The target is a DUF6694 family lipoprotein from Pseudomonas.

Target sequence: MKRMLLIGLVATLLAGCGDPRLDATTEATLQESTKKVAEKLSPEEKKQFAADLMFIALSNMDLRNKSADAMQQDINSSLNGKTAAELNTLANSIRLEKQKKQREQTLQKQYSAF

Starting binder sequence: DEEEEEEEEVEEKIEVAKKRMIKLIRILKQIGVDEEVLEDLARFFERYLEEAAEELEEEERRRRRQ

The two are predicted to dock like this:
């Protein structure tokens, strides 16, 4: 089913412009581009997209090491230019990294300064 | 005075983080993300910020105490 849709006329039209991408240069462009990215998402894909978007934004909220301006810039940079699929890939890599760090901290708590 | 400046920076960062997340949640609501999903994300965000702020306060306490 997905392969047929990719080969069909709809895939041809989308290939001409590529998948919609987030434009996080301003709040207004982010709002408009998010609507365009979401137009092609199923309800389940919208849930995943929302979770990925919020997680990426949260991962850039380093209250210890970043200024308020740096947090805003890093959130925008992380989102800007990405499709929904690219956001999911990024969010998953960050999730795996956090899981690895949490496991390492638990295992190393007894034996080494962290 | 140094303590006051550090606390103001943390509160400023928290306010920026809150404003950004509220705007993202509004965008997600407008595109039709389920309200239950949005509530779960908002709770996670709140807890994340509370834990981060507590960690910064504890570190500041340790520095004073040595």
């Amino acid at each position: 089913m997905k392969r047929m849709l990719l080969i069909g006329l709809v895939a041809t039209l989308l290939a001409g412009c590529g998948d919609p991408r987030l434009d996080a240069t301003t709040e207004a462009t982010l709002q408009e581009s998010t609507k365009k990215v979401a137009e092609k998402l199923s309800p389940e894909e919208k849930k995943q997209f929302a979770a990925d978007l919020m997680f990426i934004a949260l991962s850039n909220m380093d209250l210890r090491n970043k200024s308020a301006d740096a947090m805003q810039q890093d959130i925008n940079s992380s989102l800007n230019g990405k499709t929904a699929a690219e956001l999911n890939t990024l969010a998953n890599s960050i999730r795996l990294e956090k899981q690895k760090k949490q496991r390492e901290q638990t295992l190393q708590k007894q034996y080494s300064a962290f | 005075d140094e303590e006051e400046e550090e606390e103001e920076e943390v509160e400023e960062k928290i306010e920026v983080a809150k404003k950004r997340m509220i705007k993202l949640i509004r965008i997600l609501k407008q595109i039709g993300v389920d309200e239950e999903v949005l509530e779960d994300l908002a709770r996670f965000f709140e807890r994340y910020l509370e834990e981060a702020a507590e960690e910064l306060e504890e570190e500041e306490r340790r520095r004073r105490r040595q």

All structures here are modelled, and every effect on binding comes from a calculation on the interface rather than from an experiment.

## Serine at position 41

What does L41S do in the binder's second helix, where Leu41 rests against target Ala50, Ala51 and Met54?

The predicted effect is negative. Ser41 reaches only Met54, and binder Leu28 and Ile31 also lose contacts, although binder Arg20 gains a salt bridge to target Glu27. Serine is probably too short to cover this nonpolar patch. The starting design remains the baseline, the best so far.

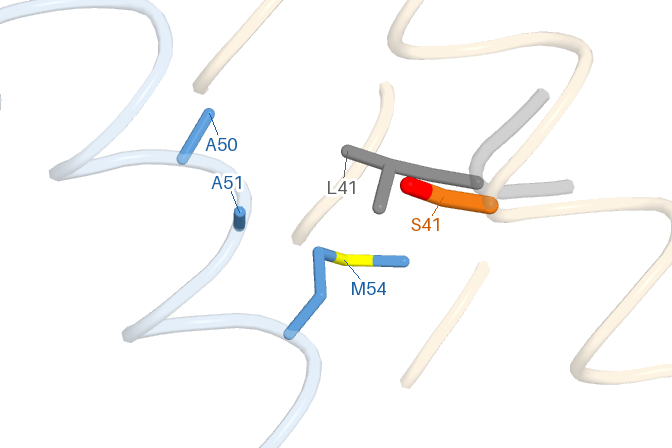
L41S beside target Ala50, Ala51 and Met54, with the old side chain gray, the new one orange and target residues blue. Here and below, any dashes link polar atoms that lie close in one sampled model; a bond that most other predictions lack is treated as absent in the text.

## Glutamine at position 52

Binder Ala52, further along that helix, touches target Leu63. How does A52Q fare?

Predicted binding is improved. Gln52 keeps the Leu63 contact and forms hydrogen bonds to the backbone of target Met61 and Leu63. Its longer, amide-tipped side chain likely satisfies loop backbone groups that alanine cannot. This design becomes the baseline.

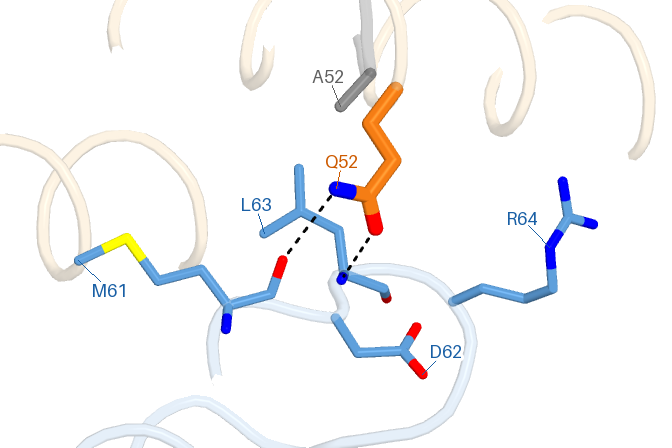
A52Q with target Met61, Asp62, Leu63 and Arg64.

## Glutamate at position 41

What happens when L41E puts a charge where binder Leu41 meets target Ala50, Ala51 and Met54?

The change is predicted to be tolerated, with no clear gain, so leucine stays. Like serine, Glu41 retains only Met54, so losing the alanine contacts cannot alone explain the serine result. Glutamate's longer carbon chain may partly stand in for leucine.

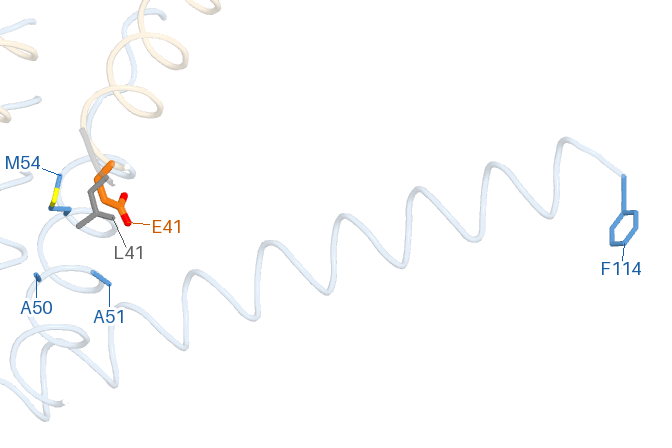
L41E with target Ala50, Ala51, Met54 and Phe114.

## Leucine at position 30

In the binder's first helix, Gln30 forms a hydrogen bond with target Gln31. Does Q30L make a difference?

Predicted binding is essentially unchanged. Leu30 lies against Gln31 without the hydrogen bond, suggesting that the bond adds little or that the new packing offsets its loss. The baseline keeps glutamine.

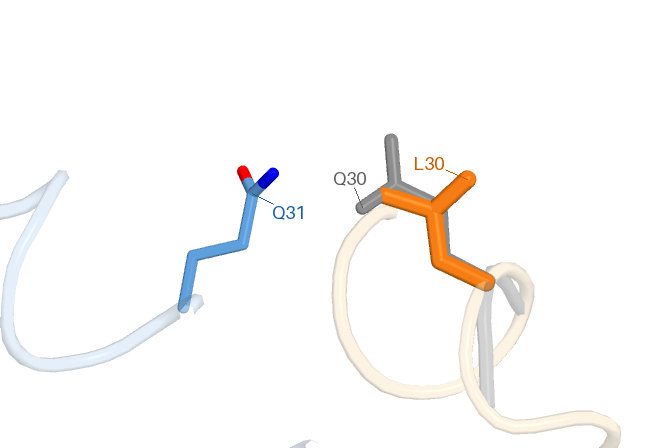
Q30L next to target Gln31.

## Aspartate at position 48

Binder Tyr48, in the second helix, leans on target Leu58. What follows from Y48D?

The change is computed to be favorable. Asp48 still touches Leu58 and adds a salt bridge to target Lys98. Elsewhere, binder Ile14 meets target Leu63, and binder Arg20 gains a hydrogen bond to target Gln72. Pairing an acid with the nearby lysine is the likeliest source of the gain. The baseline now carries A52Q+Y48D.

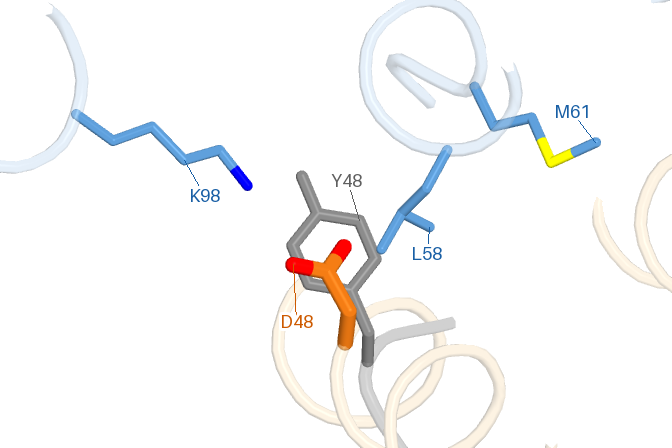
Y48D with target Leu58, Met61 and Lys98.

## Leucine at position 55

What comes of E55L, given that binder Glu55 only grazes target Arg64?

The predicted effect is neutral. Leu55 makes no lasting contact with the target, and the position probably lies too far toward the rim for either side chain to matter much. The change is not kept.

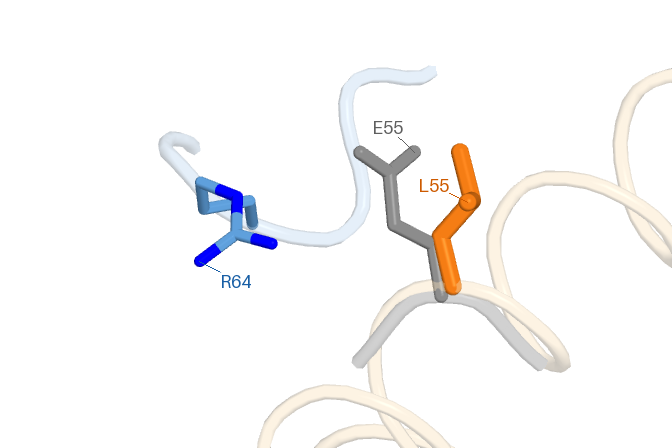
E55L near target Arg64.

## Aspartate at position 59

Late in the second helix, binder Glu59 forms a salt bridge with target Arg64. How does the shorter acid of E59D compare?

Predicted binding stays about the same. Asp59 preserves the salt bridge, presumably because the flexible arginine can meet either side chain. Glutamate remains in the baseline.

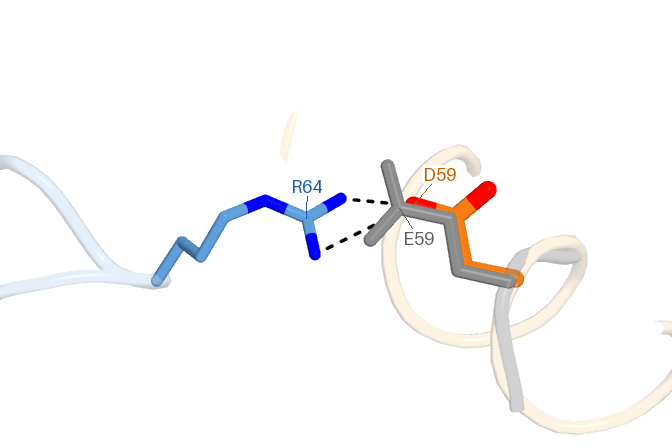
E59D with target Arg64.

## Phenylalanine at position 48

Binder Asp48 touches target Leu58 and pairs with Lys98. What is the effect of D48F?

It is predicted to weaken binding greatly. Phe48 keeps the Leu58 contact but cannot form the salt bridge, while binder Ile14 and Leu24 lose contact with target Leu63 and Met54, respectively. Both aromatic residues tested here fare worse than aspartate, suggesting that charge matters more than bulk. Asp48 stays.

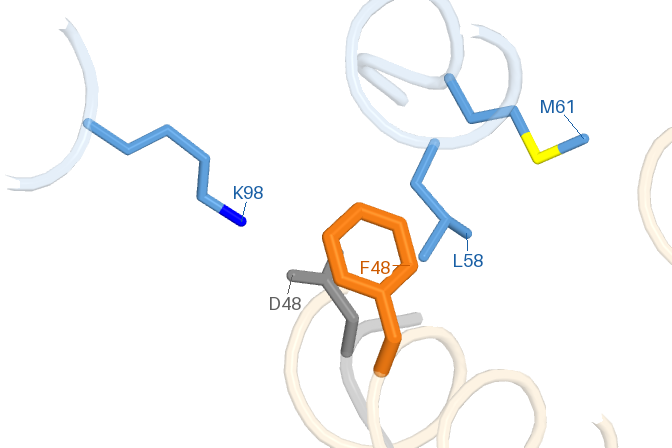
D48F with target Leu58, Met61 and Lys98.

## Asparagine at position 13

Lys13, in the binder's first helix, lies along target Leu63, Ser67, Ala68 and Met71 and forms hydrogen bonds to the backbone of Leu63 and Lys66. What does K13N do?

Predicted binding is sharply reduced, and the change is dropped. Asn13 merely brushes Leu63, Lys66 and Met71, and binder Val16 and Arg20 lose some of their contacts too. Asparagine seems too short to supply either lysine's packing or its bonds to the loop.

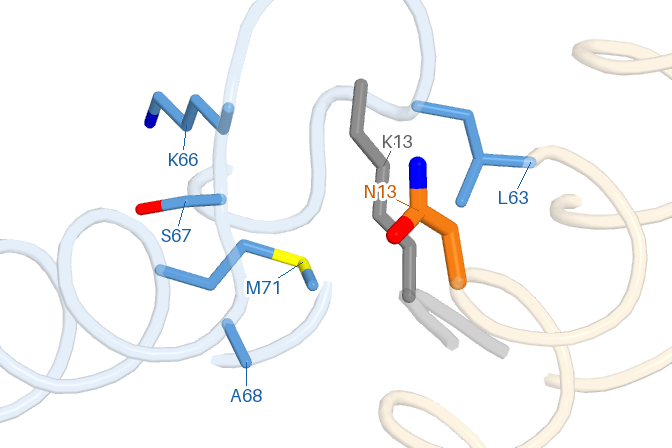
K13N with target Leu63, Lys66, Ser67, Ala68 and Met71.

## Phenylalanine at position 14

The neighboring binder residue, Ile14, touches target Leu63. How does the larger side chain of I14F fare?

It is predicted to be tolerated, without a clear advantage. Phe14 also meets Leu63. Binder Leu49 gains contact with target Met61 while binder Leu41 loses target Met54, shifts that may cancel out. Isoleucine is retained.

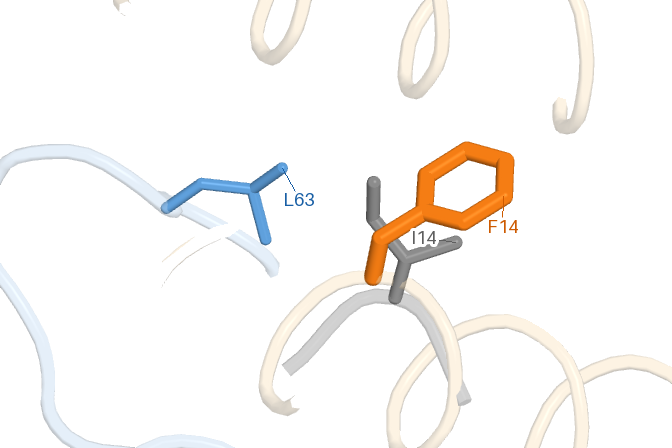
I14F beside target Leu63.

## Phenylalanine at position 56

Binder Leu56, in the second helix, sits against target Leu63 and Arg64. What does L56F bring?

The change is computed to be unfavorable. Phe56 touches only Arg64, and in the binder's first helix Lys13 loses target Ala68 and Arg20 loses its hydrogen bond to target Gln72. The rigid ring probably fits against Leu63 less well than leucine, which stays.

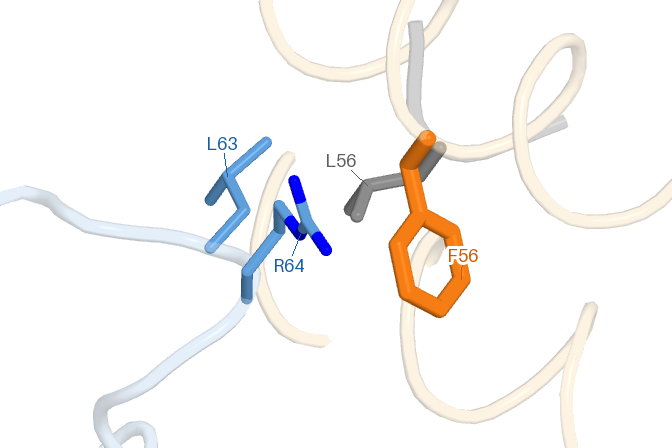
L56F with target Leu63 and Arg64.

## Lysine at position 24

What happens with L24K, where Leu24 of the binder's first helix nestles against target Leu53 and Met54?

The predicted effect is negative. Lys24 gives up those contacts for a hydrogen bond to target Gln72. Binder Arg20 gains interactions, including a salt bridge to target Asp69, but binder Lys13 and Val16 lose packing. The new polar contacts apparently do not repay the loss of nonpolar ones, and the baseline stands.

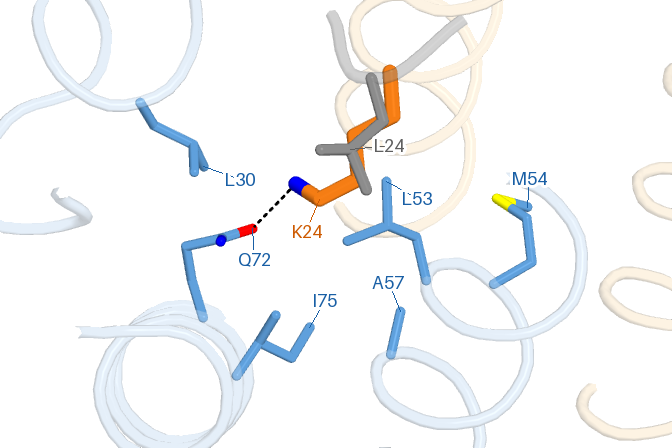
L24K with target Leu30, Leu53, Met54, Ala57, Gln72 and Ile75.

## Leucine at position 13

Binder Lys13 both lies along the target surface from Leu63 to Met71 and bonds to the loop backbone. How does K13L compare?

Predicted binding is reduced, though less severely than with asparagine. Leu13 contacts target Leu63, Lys66, Ser67, Ala68 and Met71 but forms no hydrogen bonds to them. Together, the two replacements suggest that lysine's carbon chain and its amino group both contribute. Lys13 is kept.

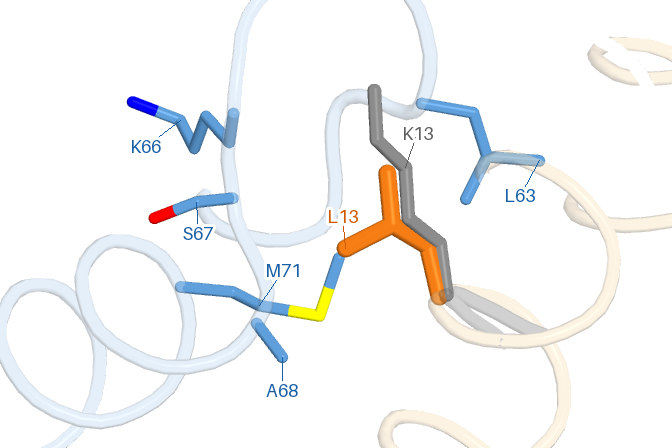
K13L with target Leu63, Lys66, Ser67, Ala68 and Met71.

## Leucine at position 23

In the first helix, binder Lys23 touches target Glu27 and forms a salt bridge with it. Does K23L matter?

Predicted binding is largely unchanged. Leu23 still touches Glu27, but the salt bridge is gone, as is binder Arg20's hydrogen bond to target Gln72. This charge pair may be exposed enough to water that it contributes little. The baseline keeps lysine.

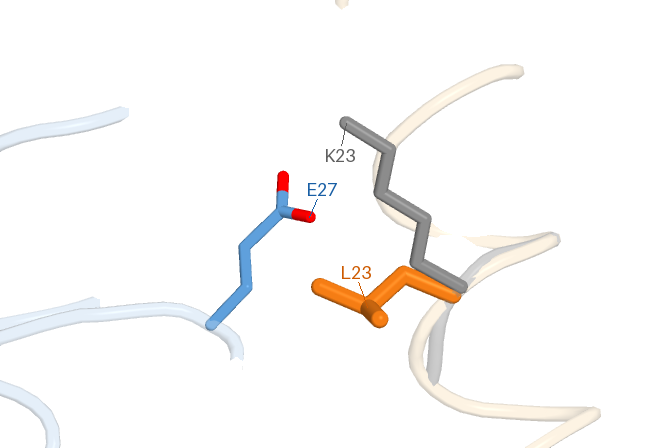
K23L next to target Glu27.

## Isoleucine at position 28

Binder Leu28, near the end of the first helix, contacts target Phe49, Ala50 and Met54. What does its isomer do in L28I?

The change is predicted to be damaging and is set aside. Ile28 trades Phe49 for target Leu53, and contacts shift elsewhere, with binder Arg20 losing its hydrogen bond to target Asn76. Branching closer to the backbone probably spoils the fit, even though size and hydrophobicity are similar.

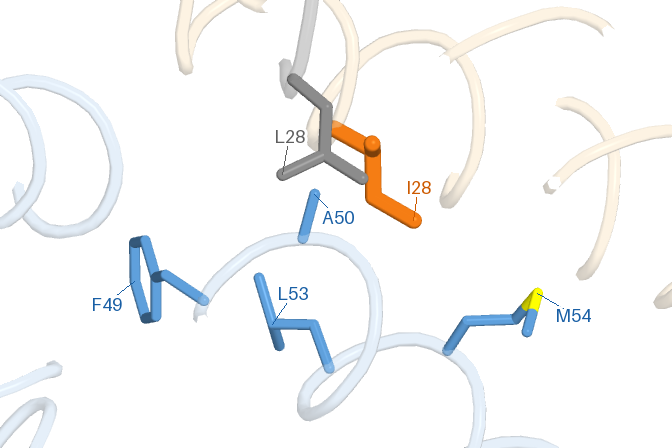
L28I with target Phe49, Ala50, Leu53 and Met54.

## Tyrosine at position 20

Arg20, in the binder's first helix, lies against target Met61 and Ile75 and forms hydrogen bonds with Gln72 and Asn76. What follows from R20Y?

The predicted effect is about neutral, so arginine stays. Tyr20 keeps the packing and the Asn76 bond, though the Gln72 bond and binder Lys23's salt bridge disappear. A long side chain with a polar tip appears sufficient, whether or not it is charged.

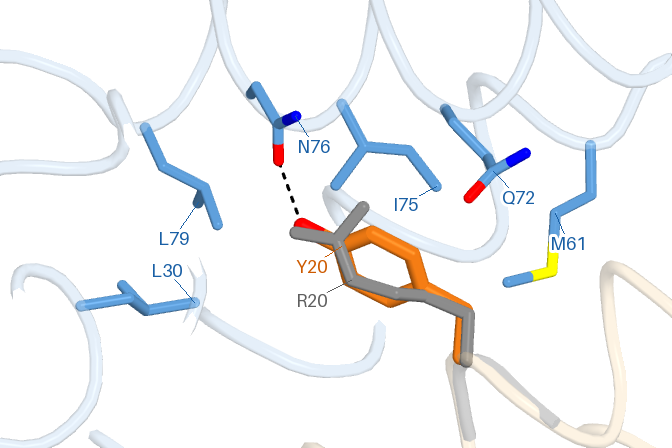
R20Y with target Leu30, Met61, Gln72, Ile75, Asn76 and Leu79.

## Leucine at position 17

Binder Ala17, a helical turn from Lys13, touches target Met61. What does the added bulk of A17L do?

It is predicted to weaken binding substantially. Leu17 reaches target Met71 as well as Met61, and a few contacts form elsewhere, but binder Lys13, Val16 and Arg20 lose their packing with target Ala68, Gln72 and Met61, respectively. Leucine likely crowds a tight space and displaces its neighbors. Alanine is retained.

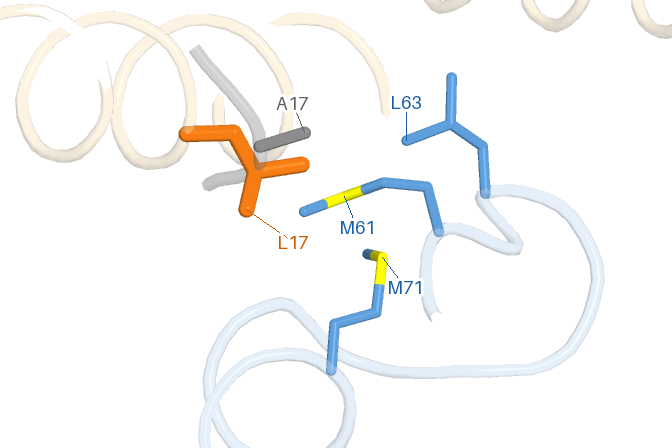
A17L with target Met61, Leu63 and Met71.

## What the target wants

The best design carries A52Q+Y48D. Its predicted binding is much better than that of the starting design, and its interface is modelled with confidence.

Final binder sequence: DEEEEEEEEVEEKIEVAKKRMIKLIRILKQIGVDEEVLEDLARFFERDLEEQAEELEEEERRRRRQ

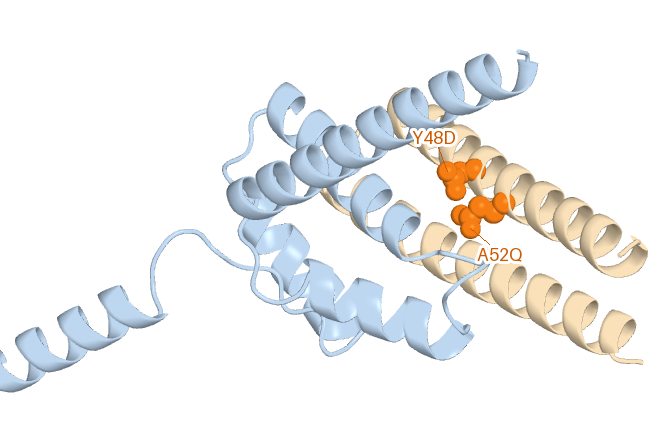
The final complex, with the target pale blue, the binder pale orange and the side chains that differ from the start as orange spheres.

The predictions favor a closely fitted nonpolar center, with binder Leu24, Leu28 and Leu41 covering the target helix from Phe49 to Met54. Around the target's loop, they favor binder Lys13 and Gln52, which combine packing with backbone hydrogen bonds, along with a small residue at position 17 and leucine at 56. At binder position 48, they prefer aspartate, which pairs with target Lys98.

Binder positions 14, 20, 23, 30, 55 and 59 accept the replacements tested with little predicted effect, as does position 41 with glutamate. The predictions argue against asparagine or leucine at 13, bulk at 17, lysine at 24, isoleucine at 28, serine at 41, and aromatic rings at 48 or 56.